# Redesigning an antibody Fv against ribosomal protein bS6

The target is small ribosomal subunit protein bS6 from Planctomycetota.

Target sequence: MAATVYEGMFILDSNHYARNPSGVSGKIEKMIQDRGGEILASRLWVEQKLAYPIEDHKKGTYWLTYFRMTGEQLKPLNRDCQLNEDVLRQLILKVDQRLVDTLVSHALGESTSTEEPAAEEGAEAAPAAVATEG

Starting Fv: VH: QVQLVQSGAEVKKPGASVKVSCKASGYNLPDYFLHWVRQAPGQGLEWMGYIHSLFALLKYNEKFRGKATMTSDTSASTAYMELSSLRSDDTAVYYCARPESNFDTLEYWGQGTTVTVSS VL: DIVMTQSPSTLSASVGDRVTITCKASQDIGYDLAWYQQKPGKAPKLLISDASSLASGVPSRFSGSGSGTEFTLTISSLQPDDFATYFCQQDYILPITFGQGTKLEIK

Predicted starting complex, target first:
Amino acid sequence: MAATVYEGMFILDSNHYARNPSGVSGKIEKMIQDRGGEILASRLWVEQKLAYPIEDHKKGTYWLTYFRMTGEQLKPLNRDCQLNEDVLRQLILKVDQRLVDTLVSHALGESTSTEEPAAEEGAEAAPAAVATEG
Amino acid sequence: QVQLVQSGAEVKKPGASVKVSCKASGYNLPDYFLHWVRQAPGQGLEWMGYIHSLFALLKYNEKFRGKATMTSDTSASTAYMELSSLRSDDTAVYYCARPESNFDTLEYWGQGTTVTVSS
Amino acid sequence: DIVMTQSPSTLSASVGDRVTITCKASQDIGYDLAWYQQKPGKAPKLLISDASSLASGVPSRFSGSGSGTEFTLTISSLQPDDFATYFCQQDYILPITFGQGTKLEIK
């Protein structure tokens, strides 16, 4: 199958991240690379309150990646993330190929956000720079 | 065990608004995408958008941008869809639906909410 | 938007028949295709994901195949309970789009 670009979003244990930021983020990147993935962007997004406590954590560190990978490796990658003690939750989405350059450039250099966080009542708003339009 | 229960049928006049609810049980609502899909009488299915509360994701089908507003209330385990400036062609059954393990394959469906807009 | 086109629009068949419904995508969608069954007055029910993966609780007489732009749903031996409308759905690129439906009538 042909490779395509994915957006990987990770909610990390904020204590683990604070103690070893490059180690935690490096392991995430390595999990992707070990499955033949090419990292296009990988960055801290935000630290914020969770919509609900996860494993007694009331906040999490949100990590954003864009990577190119074959679709057949996604289930194994999700399983790897589930076994990683630094990762509380993950979500991997296929990116609309027409938007890849814009989203990757934005993640690498920053740009204006285009989405407001009307999605969650009573929760902190997520920055629109998270790719909500595929 | 996973269950989506929607609010009851609504009859509205053109220009009014309606807010459809979708109460989730058997899982944590914020952990999964929740989709909204409509079906006009005798017609096929149209995807309206999705919301993912934990990751603060919100996406509308462009056709419904400005018409539909999707929200959720985590404490009530309930998602909402509000339709504004109703027209007769908004008459449809509106479903909420949740995927199982794939992003867009909808395993669990609400029973549907019929919205009728008549002048 | 990716247009999903089903054929035939209506199909009449007898119990025990092998039935095939076709879904064509307006562009290559790989394997990102699902099939749903909908009975009158009911919500759709997922039958097949990823073009060929049978959903939990779905009878084994249902099967899916295809990739790229052309997909099929096959019922190997039609049963009376299979009277319904069938929809395909792509999830390759947003917006998610559905086929127009195939109504299966059983005699």

Every structure and binding effect here comes from computation, not measurement.

## Around target Met9, Lys94 and Tyr52

The first step is H:Leu57Asp + L:Asp32Arg (H: and L: mark the heavy and light chains, target residues have no prefix, and each chain is numbered sequentially). H:Leu57 rests against Met9, and L:Asp32 forms a salt bridge with Lys94. Relative to the starting design, the pair makes the predicted interaction weaker, so the start remains the current lead. H:Asp57 only grazes Leu93, and L:Arg32 finds no stable partner. Losing a hydrophobic contact or reversing the charge beside a lysine could each be responsible.

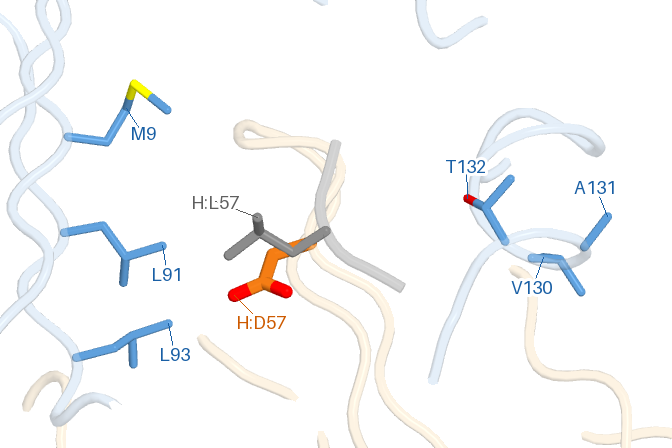
H:Leu57Asp near Met9, Leu91 and Leu93, with the old side chain gray, the new one orange and target residues blue. Dashes in these pictures mark polar contacts in a single prediction; the description keeps to bonds found in a majority of the models.

Next comes H:Pro30Ala + L:Gly30Ser. The proline lies against Tyr52, while the glycine has no lasting target contact. Scoring the pair suggests better binding, and it becomes the current lead. The alanine keeps the Tyr52 contact, and the serine stays unengaged. The pose shifts and H:Leu54 also reaches Tyr52, which may contribute.

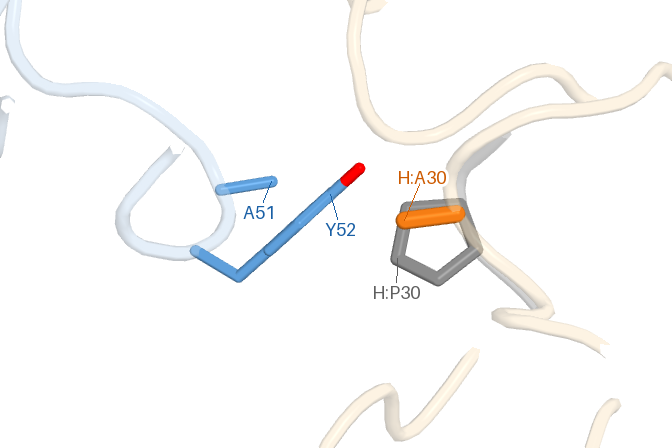
H:Pro30Ala beside Ala51 and Tyr52.

H:Asn28Val + H:Ser53Thr changes an asparagine that sits against Tyr52 and a serine that brushes Ala51. Given these substitutions, the variant is expected to surpass the current lead in binding, and both carry forward. Each keeps its partner as the pose adjusts. Nonpolar valine may suit the tyrosine ring better, but its effect cannot be separated from the threonine's.

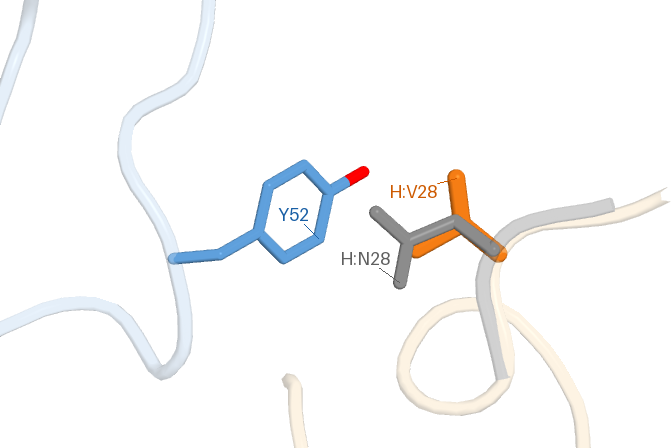
H:Asn28Val next to Tyr52.

## CDR-H2 and the target's strands

In H:Phe55Trp + H:Leu58Met, the old phenylalanine nestles among Met9, Phe10, Ile11, Tyr62, Arg89, Gln90 and Leu91, while the leucine has no regular partner. Relative to the current lead, the modelled interaction is far weaker. Tryptophan touches the same residues and methionine just skims Thr132, so the contacts do not explain the drop. The larger ring may simply fit this site poorly.

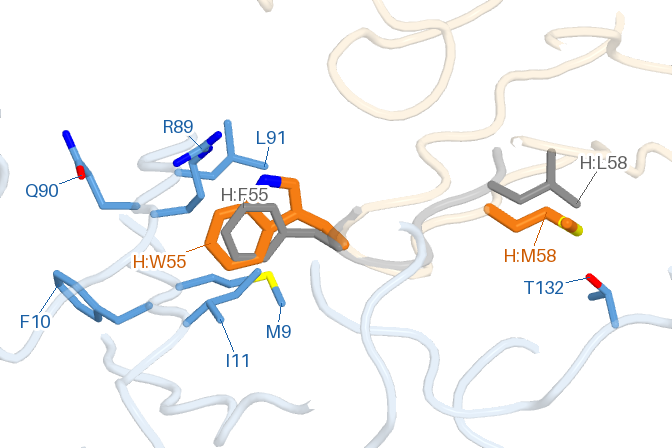
H:Phe55Trp + H:Leu58Met with Met9, Phe10, Ile11, Arg89, Gln90, Leu91 and Thr132.

H:Leu57Arg + L:Tyr92Val replaces a leucine resting on Met9 and a tyrosine leaning on Lys94. Scoring suggests essentially unchanged binding, and the current lead stays. In a shifted pose, the arginine trades Met9 for a salt bridge with Glu7, while the valine hardly reaches Lys94. The new charge pair may offset the lost packing.

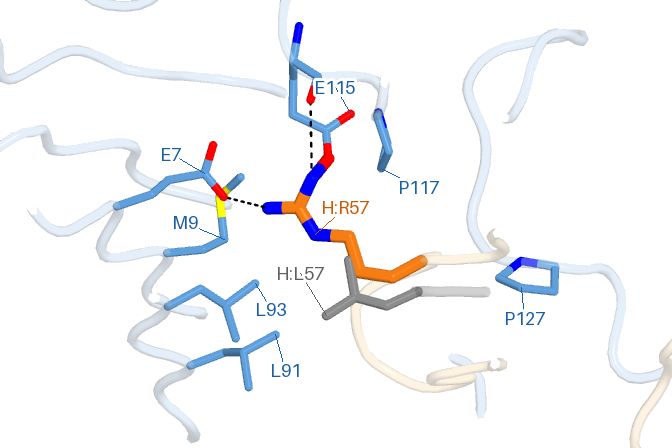
H:Leu57Arg near Glu7, Met9, Leu91 and Leu93.

## The heavy-chain loops around Tyr52 and Arg89

The next step is H:Asp31Leu + H:Ala56Ile. The aspartate lies against Tyr52, hydrogen-bonds to it and forms a salt bridge with Arg89, while the alanine grazes Val130. Given this pair, the variant is expected to fall short of the current lead. Leucine still touches Tyr52 but can make neither polar interaction, a plausible cost. Isoleucine meets Gln48 and Tyr62, and the pose moves: H:Leu54 gains Leu50, but H:Ala30 leaves Tyr52 and H:Phe55 leaves Tyr62.

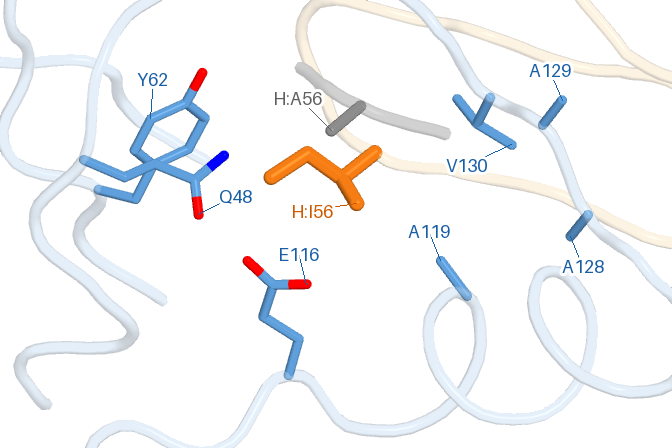
H:Ala56Ile with Gln48, Tyr62 and Val130.

H:Thr53Ser + H:Leu54Gly alters two neighbors. The threonine brushes Ala51, while the leucine contacts target Ile11, Tyr52, Ile54 and Arg89 and makes a backbone hydrogen bond to Tyr62. Relative to the current lead, the pair makes the predicted interaction far weaker. No reliable pose emerges, so the new contacts are unknown. Since earlier leads tolerated H:Ser53, suspicion falls on glycine, which removes a hydrophobic side chain and may loosen the loop.

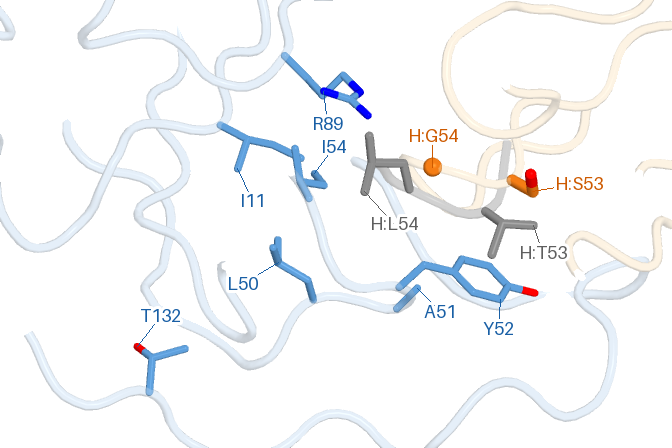
H:Thr53Ser + H:Leu54Gly among target Ile11, Ala51, Tyr52, Ile54 and Arg89.

H:Asp31Gly + L:Leu94Ile replaces the aspartate linking Tyr52 and Arg89, along with a leucine that skims Glu124. Scoring suggests poorer binding. Glycine scarcely reaches Tyr52 and isoleucine has no stable contact, although a shift brings H:Phe103 onto Leu93. Both replacements of H:Asp31 give up its hydrogen bond and salt bridge, making that loss a likely shared cause.

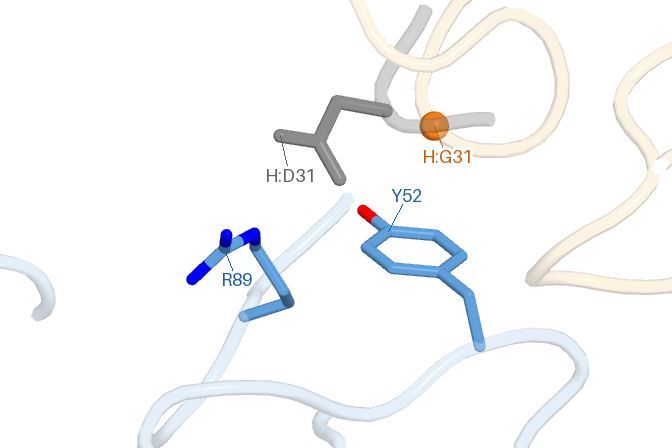
H:Asp31Gly beside Tyr52 and Arg89.

H:Phe55Met + H:Asn102Asp changes the ring seated on the target's strands and an asparagine touching Leu91. With both in place, the variant is expected to fall far short of the current lead. The aspartate keeps Leu91, and methionine retains Met9, Ile11, Gln90 and Leu91 but loses Phe10, Tyr62 and Arg89. As the pose shifts, H:Asp31 loses its salt bridge and H:Leu57 leaves Met9. A flexible chain may not brace this region as the rigid ring does, though the added charge could also matter.

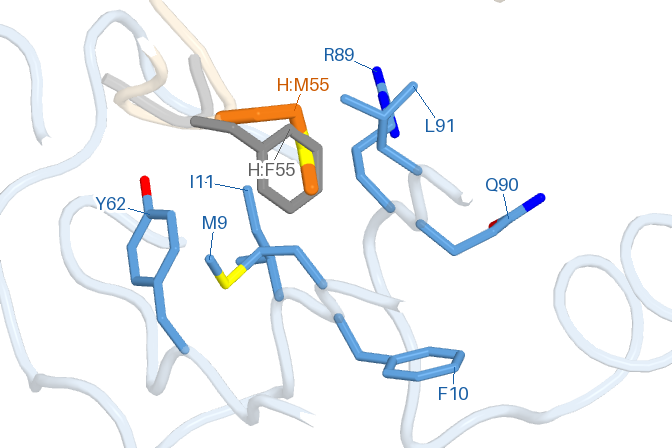
H:Phe55Met among Met9, Phe10, Ile11, Tyr62, Arg89, Gln90 and Leu91.

## Along the target's loops

H:Ala30Pro + L:Leu94Ser restores proline where alanine touches Tyr52 and replaces the leucine grazing Glu124. Relative to the current lead, the pair makes the computed interaction stronger, and both substitutions are kept. Proline still meets Tyr52, serine has no lasting partner, and the pose shifts. These contacts offer no clear explanation. Position H:30 has now changed in both directions in favorable steps, so neither residue is clearly preferable there.

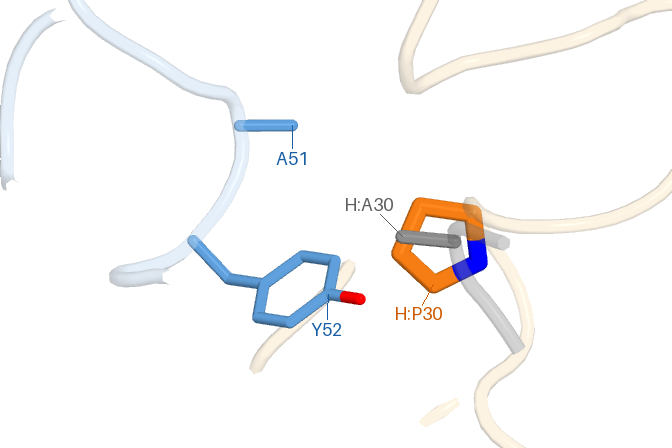
H:Ala30Pro next to Ala51 and Tyr52.

In H:Thr53Tyr + H:Ala56Ile, the old threonine brushes Ala51 and the alanine now rests on Val130. Scoring the pair suggests poorer binding. Tyrosine still only brushes Ala51, while isoleucine exchanges Val130 for Gln48. Both variants carrying H:Ile56 shift the pose and lose ground, hinting that its branched bulk fits badly, though neither tests it alone.

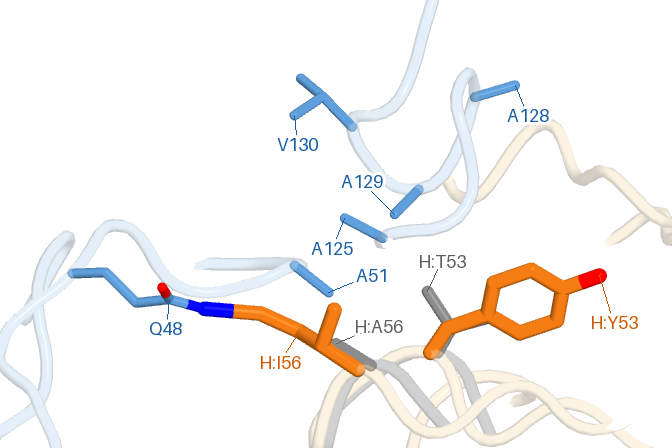
H:Thr53Tyr + H:Ala56Ile with Gln48, Ala51 and Val130.

## Around target Leu91, Leu93 and Ile11

H:Phe33Leu + H:Phe103Trp replaces two rings, the first touching Leu91 and Leu93, the second Leu93. Given this pair, the variant is expected to roughly equal the current lead, which is retained. Leucine keeps only Leu93, while tryptophan moves to Leu74, Lys75, Asn78 and Ile92. In the shifted pose, L:Asp50 and L:Asp91 form salt bridges with Lys94, and H:Thr74 meets Tyr52 as H:Asp31 stops lying against it. The gains and losses appear to cancel.

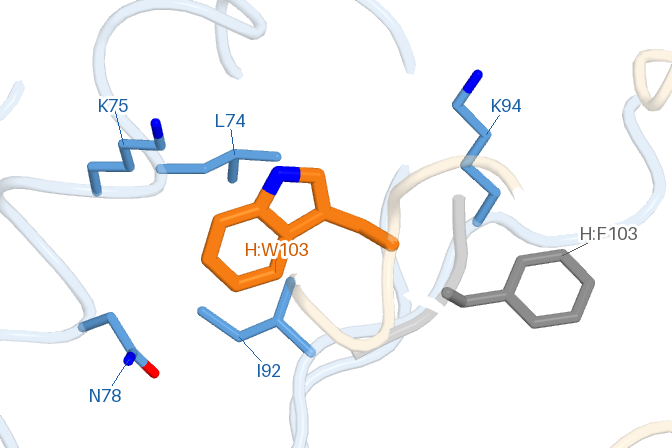
H:Phe103Trp near Leu74, Lys75, Asn78, Ile92 and Lys94, with the old binder overlaid on the new pose.

H:His52Leu + H:Leu54Met changes a histidine resting on Leu91 and the leucine that now contacts target Ile11, Ile54 and Arg89, with its backbone bond to Tyr62. Relative to the current lead, the predicted interaction is far weaker. H:Leu52 keeps Leu91, and methionine swaps Arg89 for Tyr52 while retaining the other contacts. That modest change hardly explains so large a drop. Altered side-chain shape or the loss of histidine's polarity may be involved.

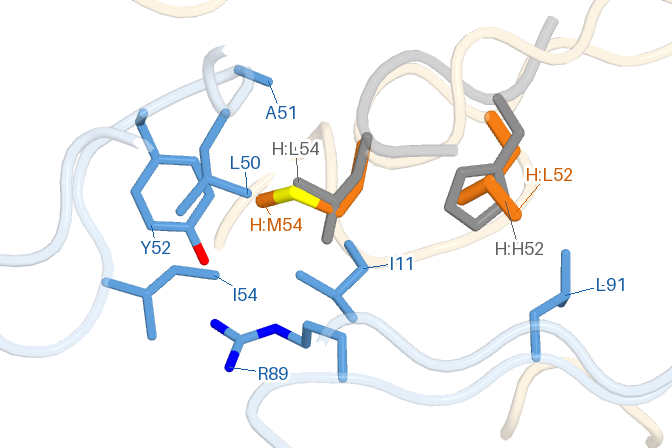
H:His52Leu + H:Leu54Met among target Ile11, Tyr52, Ile54, Arg89 and Leu91.

H:Val28Met + H:Leu54Lys replaces the valine on Tyr52 and the same leucine beside Ile11, Ile54 and Arg89. Scoring suggests poorer binding, and the Fv adopts a different pose. Methionine has no stable contact. Lysine leaves both isoleucines, lies against Arg89 and Leu91, and makes its backbone hydrogen bond to Arg89 instead of Tyr62. A charged side chain probably suits the isoleucine patch poorly.

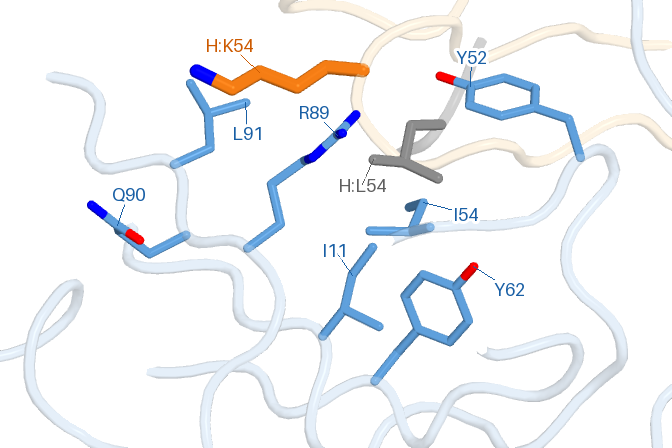
H:Leu54Lys with target Ile11, Ile54, Tyr62, Arg89 and Leu91.

## What bS6 wants at the interface

The best design overall carries H:Asn28Val + H:Ser53Thr + L:Gly30Ser + L:Leu94Ser, with H:Pro30 restored. It is predicted to bind far better than the start, with a confidently modelled interface.

Final Fv: VH: QVQLVQSGAEVKKPGASVKVSCKASGYVLPDYFLHWVRQAPGQGLEWMGYIHTLFALLKYNEKFRGKATMTSDTSASTAYMELSSLRSDDTAVYYCARPESNFDTLEYWGQGTTVTVSS VL: DIVMTQSPSTLSASVGDRVTITCKASQDISYDLAWYQQKPGKAPKLLISDASSLASGVPSRFSGSGSGTEFTLTISSLQPDDFATYFCQQDYISPITFGQGTKLEIK

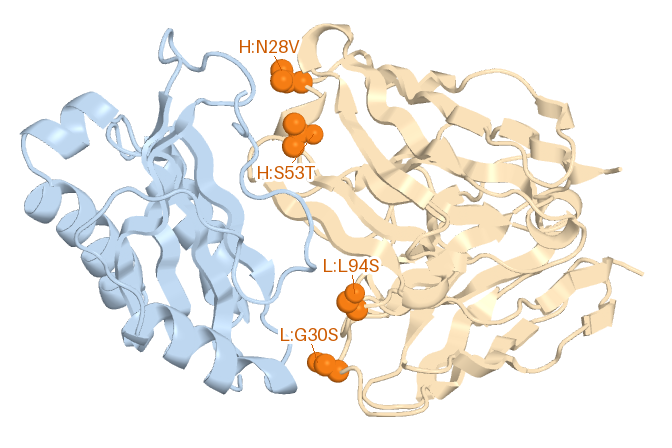
The final complex, with the target pale blue, the binder pale orange and side chains that differ from the start as orange spheres.

Because every step pairs two substitutions, preferences at single positions are inferences. The predictions favor a closely fitted hydrophobic center in CDR-H2: leucine at H:54 against target Ile11 and Ile54, and phenylalanine at H:55 across the strands bearing Met9, Tyr62 and Leu91, with H:His52 alongside. Around it, they favor aspartate at H:31 for Tyr52 and Arg89, compact nonpolar residues at H:28 and H:30, and a small residue at H:56. An acid at L:32 facing Lys94 also seems worth keeping.

There appears to be room for leucine or arginine at H:57, and for joint hydrophobic changes at H:33 and H:103. The predictions argue against aspartate at H:57 combined with arginine at L:32, against isoleucine at H:56, and against removing the acid at H:31. Above all, they discourage resizing H:Phe55 or replacing H:Leu54 with glycine or a long, flexible side chain.